Fitting a nanobody to a PilZ domain protein

Aromatic and aliphatic side chains are best buried against other nonpolar groups, whereas charges and exposed backbone need polar partners once water is excluded. The site considered here, on a PilZ domain-containing protein from Piscirickettsia, poses both problems at once: phenylalanine, tryptophan and methionine lie among loops that also offer backbone groups and acidic side chains.

The target sequence is: MGVLATVGASMRVRLCYTTTVDLAAAYLPFIQQGALFVATTDVLPMGTELELKLQLPDQSMTVVFGRVVWRVPVVTEMFDHIGVGVQLIGSAGIKIAQKIKNLLDEKQQ

The starting nanobody is: QLQLVESGGGLVQAGGSMRLSCAASRNTIIIQMGWHRQAPGKQRELVAKIFSVKTSYADSVKGRFTISRDNTKNTVYLQMNSLKVEDTAVYYCAASTYESSDLYWGQGTQVTVSS

The predicted pose of the binder on its target:
């Protein structure tokens, strides 16, 4: 995954979560509308909008827009990975956040 | 300013148990939380951390300590079982907020384990 030049549109990122454990590890429920932590060395400024193509543990595929709202620029004792927190946005973001919550609740996180 | 308030420390016999709590003093979104400790004459060390549901522990406490988080109370806990004299230290809560990966620190709570 890398930073792509856009043509008046958001950059696109593919995220694949084959297990609820993988999804739970990336999901940040305490950010408004929920967020996903995306491990990346690409420099993504705060506020960058991304088009996320998500594969969820139930084998479903969906597209949702996200916005970078949090960054981890360096590895520390508290943070194992460089990356960004991507808040799910729009009406699709609300629906996907609820679906993620449901998937994680079914598996007894 | 965000303030972290630790509680639950004190004196306990070796082999005993103790639960530490750390609460944020205001409503803010806390992303990463963890516990560090500093024994006399030693450097501060990470004991446990929690990011979302993922937990991690120092080797010296693995199997004996459990970190957990209550998002509704903005509070993190450290359950310490099978305590040893070498667990004696000042325990510090650390957290990062929604706005930054920088850490905020509590003032610490003393845990003393007697033989």
């Amino acid at each position: 995954m890398g930073v792509l030049a856009t043509v008046g549109a958001s950059m696109r990122v593919r995220l694949c979560y084959t297990t609820t454990v993988d999804l739970a590890a990336a999901y940040l429920p305490f950010i408004q509308q929920g967020a996903l932590f995306v491990a990346t060395t690409d420099v993504l400024p705060m506020g960058t909008e991304l088009e996320l193509k998500l594969q969820l543990p139930d084998q479903s595929m969906t597209v949702v827009f996200g916005r970078v709202v949090w960054r981890v620029p360096v590895v520390t004792e508290m943070f194992d990975h460089i990356g960004v927190g991507v808040q799910l946005i729009g009406s699709a973001g609300i629906k996907i956040a609820q679906k993620i919550k449901n998937l994680l609740d079914e598996k007894q996180q | 300013q965000l303030q972290l308030v630790e509680s639950g420390g004190g004196l306990v016999q070796a082999g005993g148990s103790m639960r530490l709590s750390c609460a944020a003093s205001r409503n803010t979104i806390i992303i990463q939380m963890g516990w560090h400790r500093q024994a006399p004459g030693k450097q501060r060390e990470l004991v446990a951390k929690i990011f979302s549901v993922k937990t991690s522990y120092a080797d010296s406490v693995k199997g004996r300590f459990t970190i957990s988080r209550d998002n509704t109370k903005n509070t993190v806990y450290l359950q310490m079982n099978s305590l040893k004299v070498e667990d004696t230290a000042v325990y510090y809560c650390a957290a990062s907020t929604y706005e930054s990966s920088d850490l905020y620190w509590g003032q610490g709570t003393q845990v003393t384990v007697s033989s």

All structures and outcomes here are computed, so judgments of binding describe the quality of a predicted interface, untested by experiment. Residues are numbered sequentially along each chain, not by an antibody scheme. Each trial mutates the best design so far, the incumbent, and is compared with it.

Trial 1 makes Ser96→Asp in the nanobody's CDR3, and the variant comes out behind in the prediction. The serine rests against target Phe79, whereas with aspartate the nanobody cannot be placed reliably on the target. A charge beside an aromatic ring is probably costly to bury. The starting design remains the incumbent.

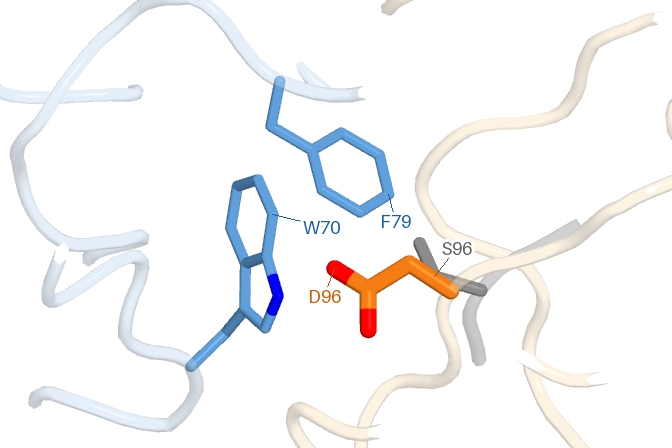
Ser96→Asp with target Trp70 and Phe79, showing the old side chain in gray, the new one in orange and target residues in blue. Each close-up shows one of several predicted models, with close polar atoms joined by dashes; the text follows the consensus of the predictions, so the two can differ.

Trial 2, Gln32→Ala in CDR1, is predicted to boost binding. The glutamine hydrogen-bonds to the backbone of target Met78 and touches both Met78 and Phe79; alanine keeps only the Phe79 contact. Elsewhere, binder His36 loses Met78, while binder Phe51 gains Phe79. The smaller residue may let that ring settle more snugly, repaying the lost hydrogen bond. Ala32 is carried forward.

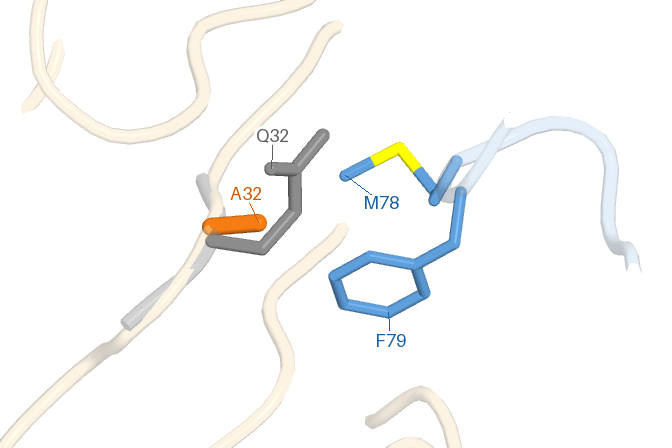
Gln32→Ala beside target Met78 and Phe79.

In trial 3, Ile29→Lys in CDR1 ranks worse and is dropped. Isoleucine lies against target Phe30, and the lysine variant yields no dependable model of the complex. A compact hydrocarbon presumably suits this ring better than a flexible, charged chain.

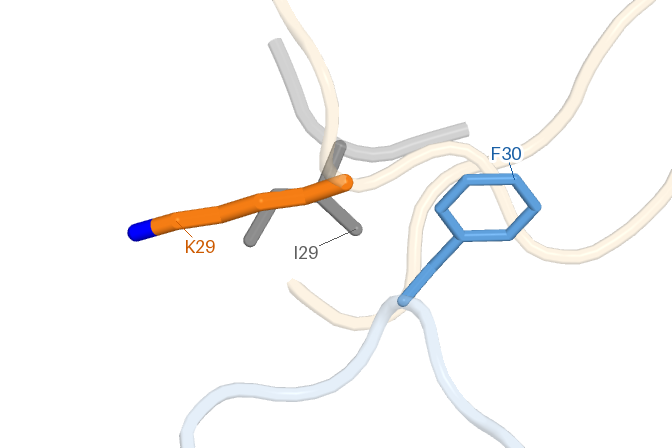
Ile29→Lys beside target Phe30.

Trial 4 makes Ile31→Leu in CDR1 and comes out far behind in the prediction. The binder's isoleucine sits among target Phe30, Trp70 and the target's own Ile31; with leucine, no convincing arrangement emerges. Since the two isomers differ mainly in where they branch, shape appears to matter here beyond hydrophobicity. Isoleucine stays.

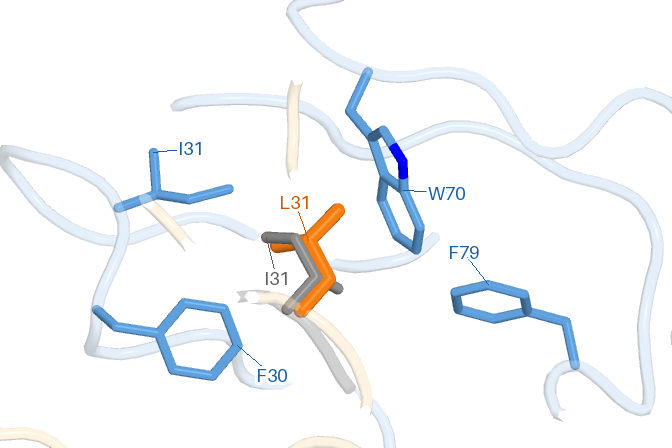
Binder Ile31→Leu with target Phe30, Ile31, Trp70 and Phe79.

Trial 5, Ser96→Asn, is predicted to diminish binding. Serine's contact with target Phe79 again gives way to an uncertain complex, and the mutation is discarded. Asparagine is neutral and about as large as aspartate, so charge alone is unlikely to explain both results. A polar group larger than serine's may simply fit poorly here.

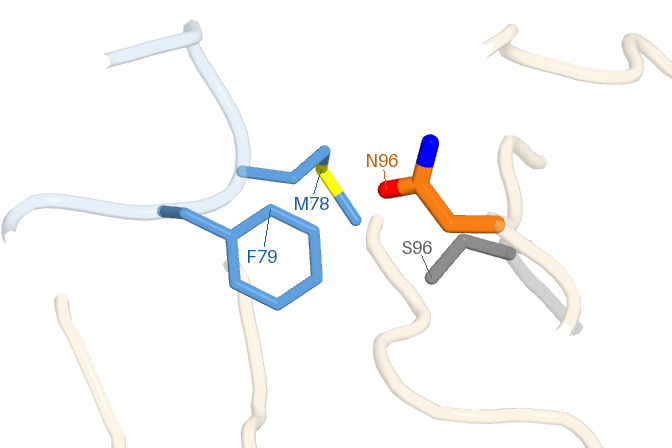
Ser96→Asn near target Met78 and Phe79.

Trial 6 combines Ser52→Val and Val53→Ile in CDR2 with Ser96→Val and Tyr98→Ile in CDR3, and it ranks worse. Ser52 hydrogen-bonds to the backbone of target Ala24 and Tyr27, whereas valine, lacking a hydroxyl, only grazes that stretch. Ile53 still meets target Ala24, Val96 reaches Met78 as well as Phe79, and Ile98 keeps target Ile31 while trading Val69 for Trp70. Binder Ile31 also exchanges target Ile31 for Phe79, which binder Ser101 loses. The missing hydrogen bonds are a plausible cause, although no mutation is isolated, and none is kept.

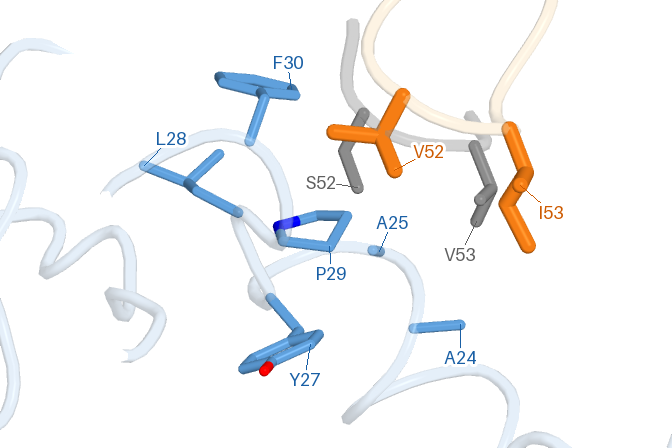
Ser52→Val and Val53→Ile with target Ala24, Ala25 and Tyr27 through Phe30.

Trial 7 brings together Ile30→Met, Lys49→Trp, Ser52→Ile and Ser101→Phe, and the prediction puts it far behind. In the incumbent, Lys49 of CDR2 forms a salt bridge with target Asp80, hydrogen-bonds to the Glu77 backbone and lies along Met78. Ser52 supplies its bonds to the target backbone, Ser101 touches target Val72 and Phe79, and Ile30 brushes target Phe30. The variant has no trustworthy placement and is set aside. Lost polar interactions, added bulk or both could be responsible.

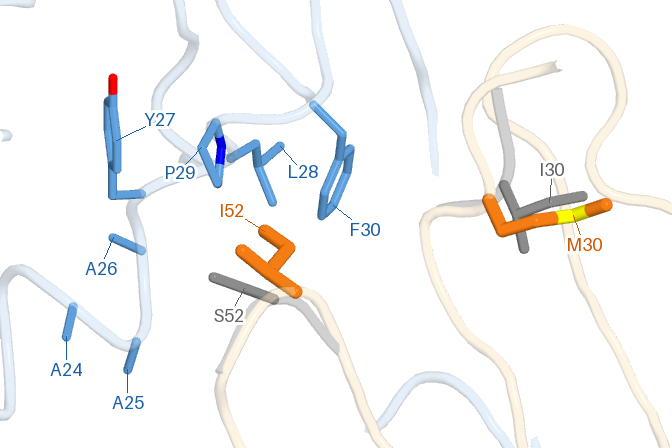
Ser52→Ile and Ile30→Met, laid onto the earlier design's pose, with target Ala24 through Phe30.

With Tyr98→Asp, trial 8 comes out ahead in the prediction. Tyrosine leans on target Ile31 and Val69, while aspartate makes only glancing contact with Val69 and Trp70. Binder Ser101, however, gains a hydrogen bond to the backbone of target Arg71. Removing the ring may let CDR3 lie better along this strand, since aspartate's own contacts hardly explain the gain. Asp98 joins the incumbent.

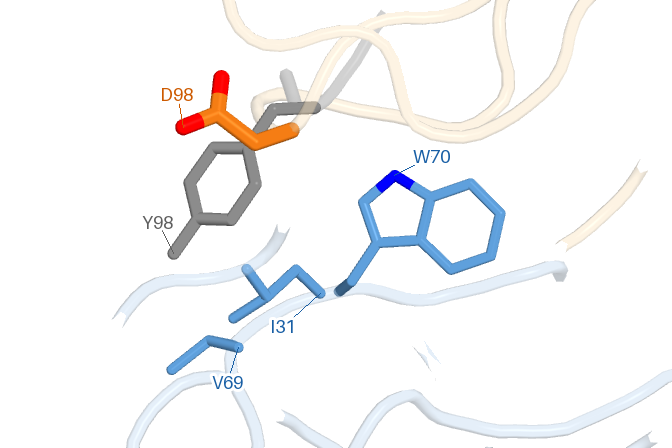
Tyr98→Asp with target Ile31, Val69 and Trp70.

Trial 9 makes binder Ile31→Phe, which ranks far worse. In the current incumbent the isoleucine contacts target Ile31 and Trp70; with phenylalanine, the position of the nanobody becomes uncertain. A broad, rigid ring is probably hard to accommodate in a space where even leucine fares badly. The incumbent stands.

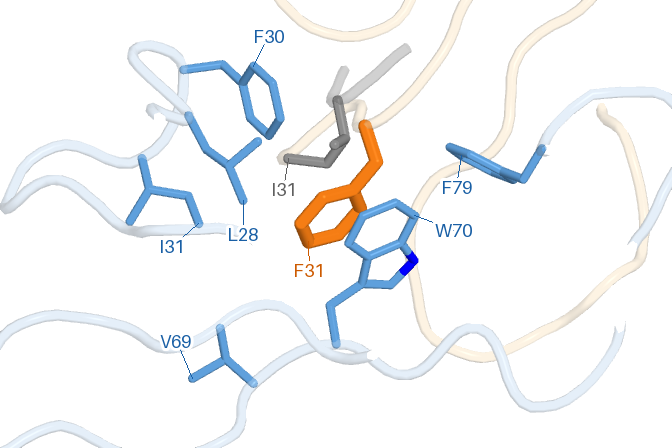
Binder Ile31→Phe among target Leu28, Phe30, Ile31, Val69, Trp70 and Phe79.

In trial 10, Lys49→Tyr is predicted to diminish binding greatly. Lysine engages target Glu77, Met78 and Asp80, and without it no reliable complex is modelled. Tyrosine offers nonpolar surface and a hydroxyl but cannot form a salt bridge. This single mutation suggests that the acidic loop favors a slender chain with a positive tip, and lysine is retained.

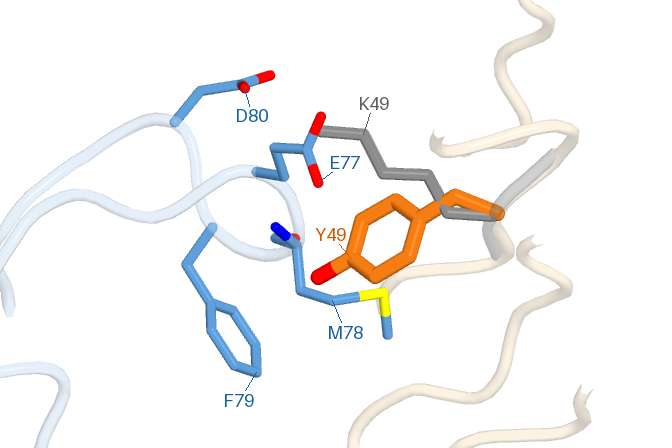
Lys49→Tyr, laid onto the earlier design's pose, with target Glu77, Met78, Phe79 and Asp80.

Trial 11, Ser96→Ala, ranks better. By this stage the serine only skims target Trp70 and Phe79, whereas alanine sits firmly against Phe79. Together with the aspartate and asparagine results, this suggests a preference for a small nonpolar group that can meet the ring without shedding bound water. Ala96 is carried forward.

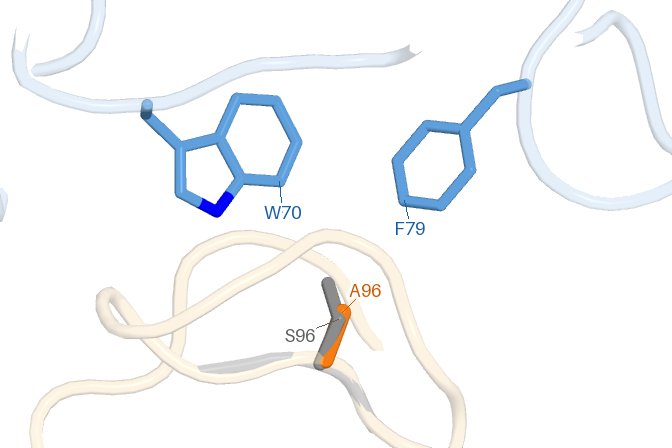
Ser96→Ala beside target Trp70 and Phe79.

Trial 12 combines Lys49→Trp, Phe51→Val, Asp98→Val and Leu103→Trp, and falls far behind in the prediction. Besides removing the lysine's salt bridge, it shrinks Phe51, which spans target Leu28, Phe37, Trp70 and Phe79, enlarges Leu103 beside target Met78, and replaces the lightly engaged Asp98. The variant cannot be positioned with confidence and is dropped. Losing lysine may be enough, as in trial 10, but the effects cannot be separated.

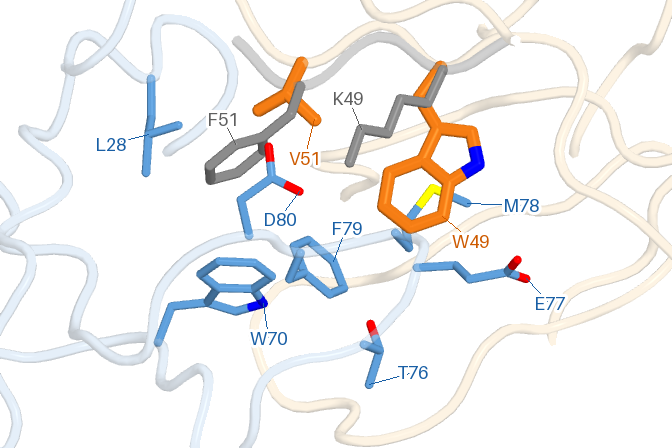
Lys49→Trp and Phe51→Val, laid onto the earlier design's pose, with target Leu28, Trp70 and Thr76 through Asp80.

Val53→Thr, in trial 13, comes out about level with the incumbent. Valine's nonpolar contact with target Ala24 becomes a hydrogen bond to that residue's backbone. The side chains are similar in shape, and the two interactions seem to be of similar worth. The incumbent keeps valine.

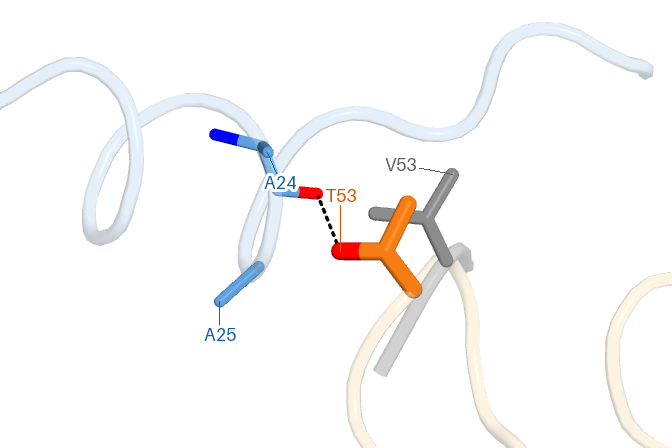
Val53→Thr beside target Ala24 and Ala25.

Trial 14 makes Ser101→Val in CDR3 and ranks worse. Serine touches target Trp70, Val72 and Phe79 and hydrogen-bonds to the Arg71 backbone. Valine keeps Val72 and Phe79 and adds Pro73, but loses Trp70 and the hydrogen bond. The backbone bond from binder Ser100 to target Trp70 also disappears, while binder Ala32 gains target Met78. The new nonpolar contacts apparently do not repay the loosened hold on the strand, so serine stays.

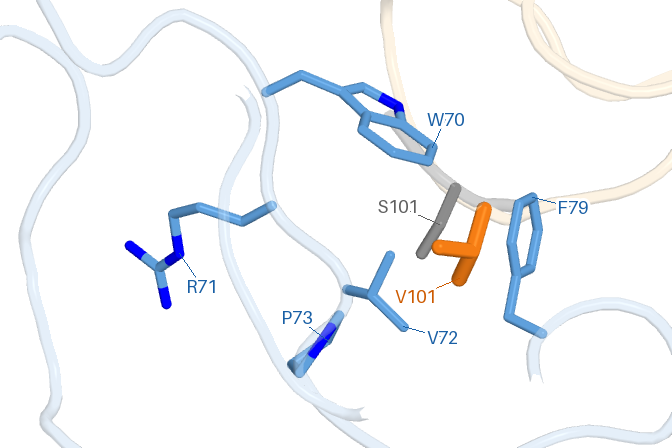
Ser101→Val with target Trp70, Arg71, Val72, Pro73 and Phe79.

Trial 15 introduces Ile31→Met, Ala32→Arg, Met33→Ala and Ala96→Ser, a set predicted to diminish binding sharply. Met31 adds target Phe30 to the existing Ile31 and Trp70 contacts, and Arg32 reaches Trp70 as well as Phe79. Position 33 remains at the fringe of target Met78, which binder His36 regains. Ser96 has only faint contact with Phe79, and CDR3 loses the Ser100 and Ser101 hydrogen bonds along with Ser101's contact with target Trp70. Putting a large charged residue at 32 and reversing the gain at 96 are plausible causes, though neither is isolated. The set is discarded.

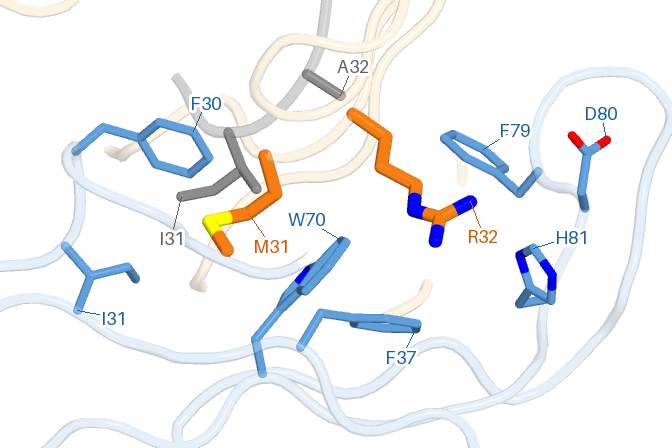
Binder Ile31→Met and Ala32→Arg with target Phe30, Ile31, Phe37, Trp70, Phe79, Asp80 and His81.

Trial 16 introduces Ile31→Met, Met33→Ala, Phe51→Met and Val53→Thr, and comes out ahead in the prediction. Met31 again adds target Phe30, and Ala33 scarcely reaches Met78. Met51 keeps target Phe37, Trp70 and Phe79 but gives up Leu28, while Thr53 touches Ala24 and hydrogen-bonds to the backbone of Ala24 and Ala25. Binder Asn71 loses target Phe30, and Ser101 loses both its Trp70 contact and its bond to Arg71. Flexible, unbranched methionine may adapt at position 31 where leucine and phenylalanine cannot, but no single mutation can claim the gain. The mutations shared with trial 15 are evidently tolerated in this company, and all four are kept.

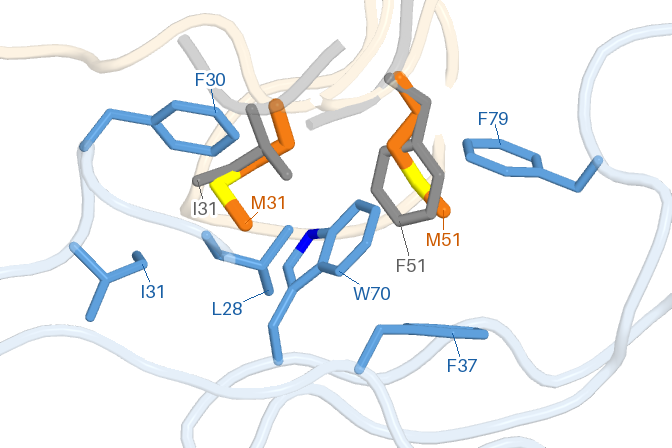
Binder Phe51→Met and Ile31→Met with target Leu28, Phe30, Ile31, Phe37, Trp70 and Phe79.

This incumbent is the best design overall and ranks far better than the start, with a confidently predicted interface. It carries Ile31→Met, Gln32→Ala, Met33→Ala, Phe51→Met, Val53→Thr, Ser96→Ala and Tyr98→Asp.

Its sequence is: QLQLVESGGGLVQAGGSMRLSCAASRNTIIMAAGWHRQAPGKQRELVAKIMSTKTSYADSVKGRFTISRDNTKNTVYLQMNSLKVEDTAVYYCAAATDESSDLYWGQGTQVTVSS

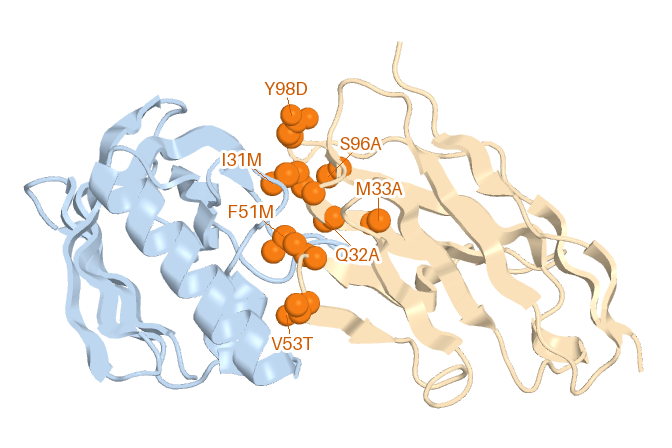
The whole final complex, with the target in pale blue, the binder in pale orange and side chains that differ from the start as orange spheres.

The predictions favor a binder that covers the target's aromatic residues with carefully sized nonpolar side chains. Isoleucine at binder position 29 suits target Phe30, isoleucine or methionine at 31 suits target Ile31 and Trp70, and phenylalanine or methionine at 51 spans Phe37, Trp70 and Phe79. Beside target Phe79, alanine is preferred at both 32 and 96. Position 98 needs no aromatic ring and fares better as aspartate.

Around this core, the predictions favor polar anchors: binder Lys49 for target Asp80 and the Glu77 backbone, Ser52 for the backbone of target Ala24 and Tyr27, and Ser101 where CDR3 runs along the strand bearing Trp70. Position 53 accepts valine or threonine. The changes to avoid are an aromatic in place of Lys49, leucine or phenylalanine at 31, lysine at 29, aspartate or asparagine at 96, and valine at 101. Arginine at 32 and hydrophobic residues at 52 are also suspect, although the evidence against them comes only from combined mutations.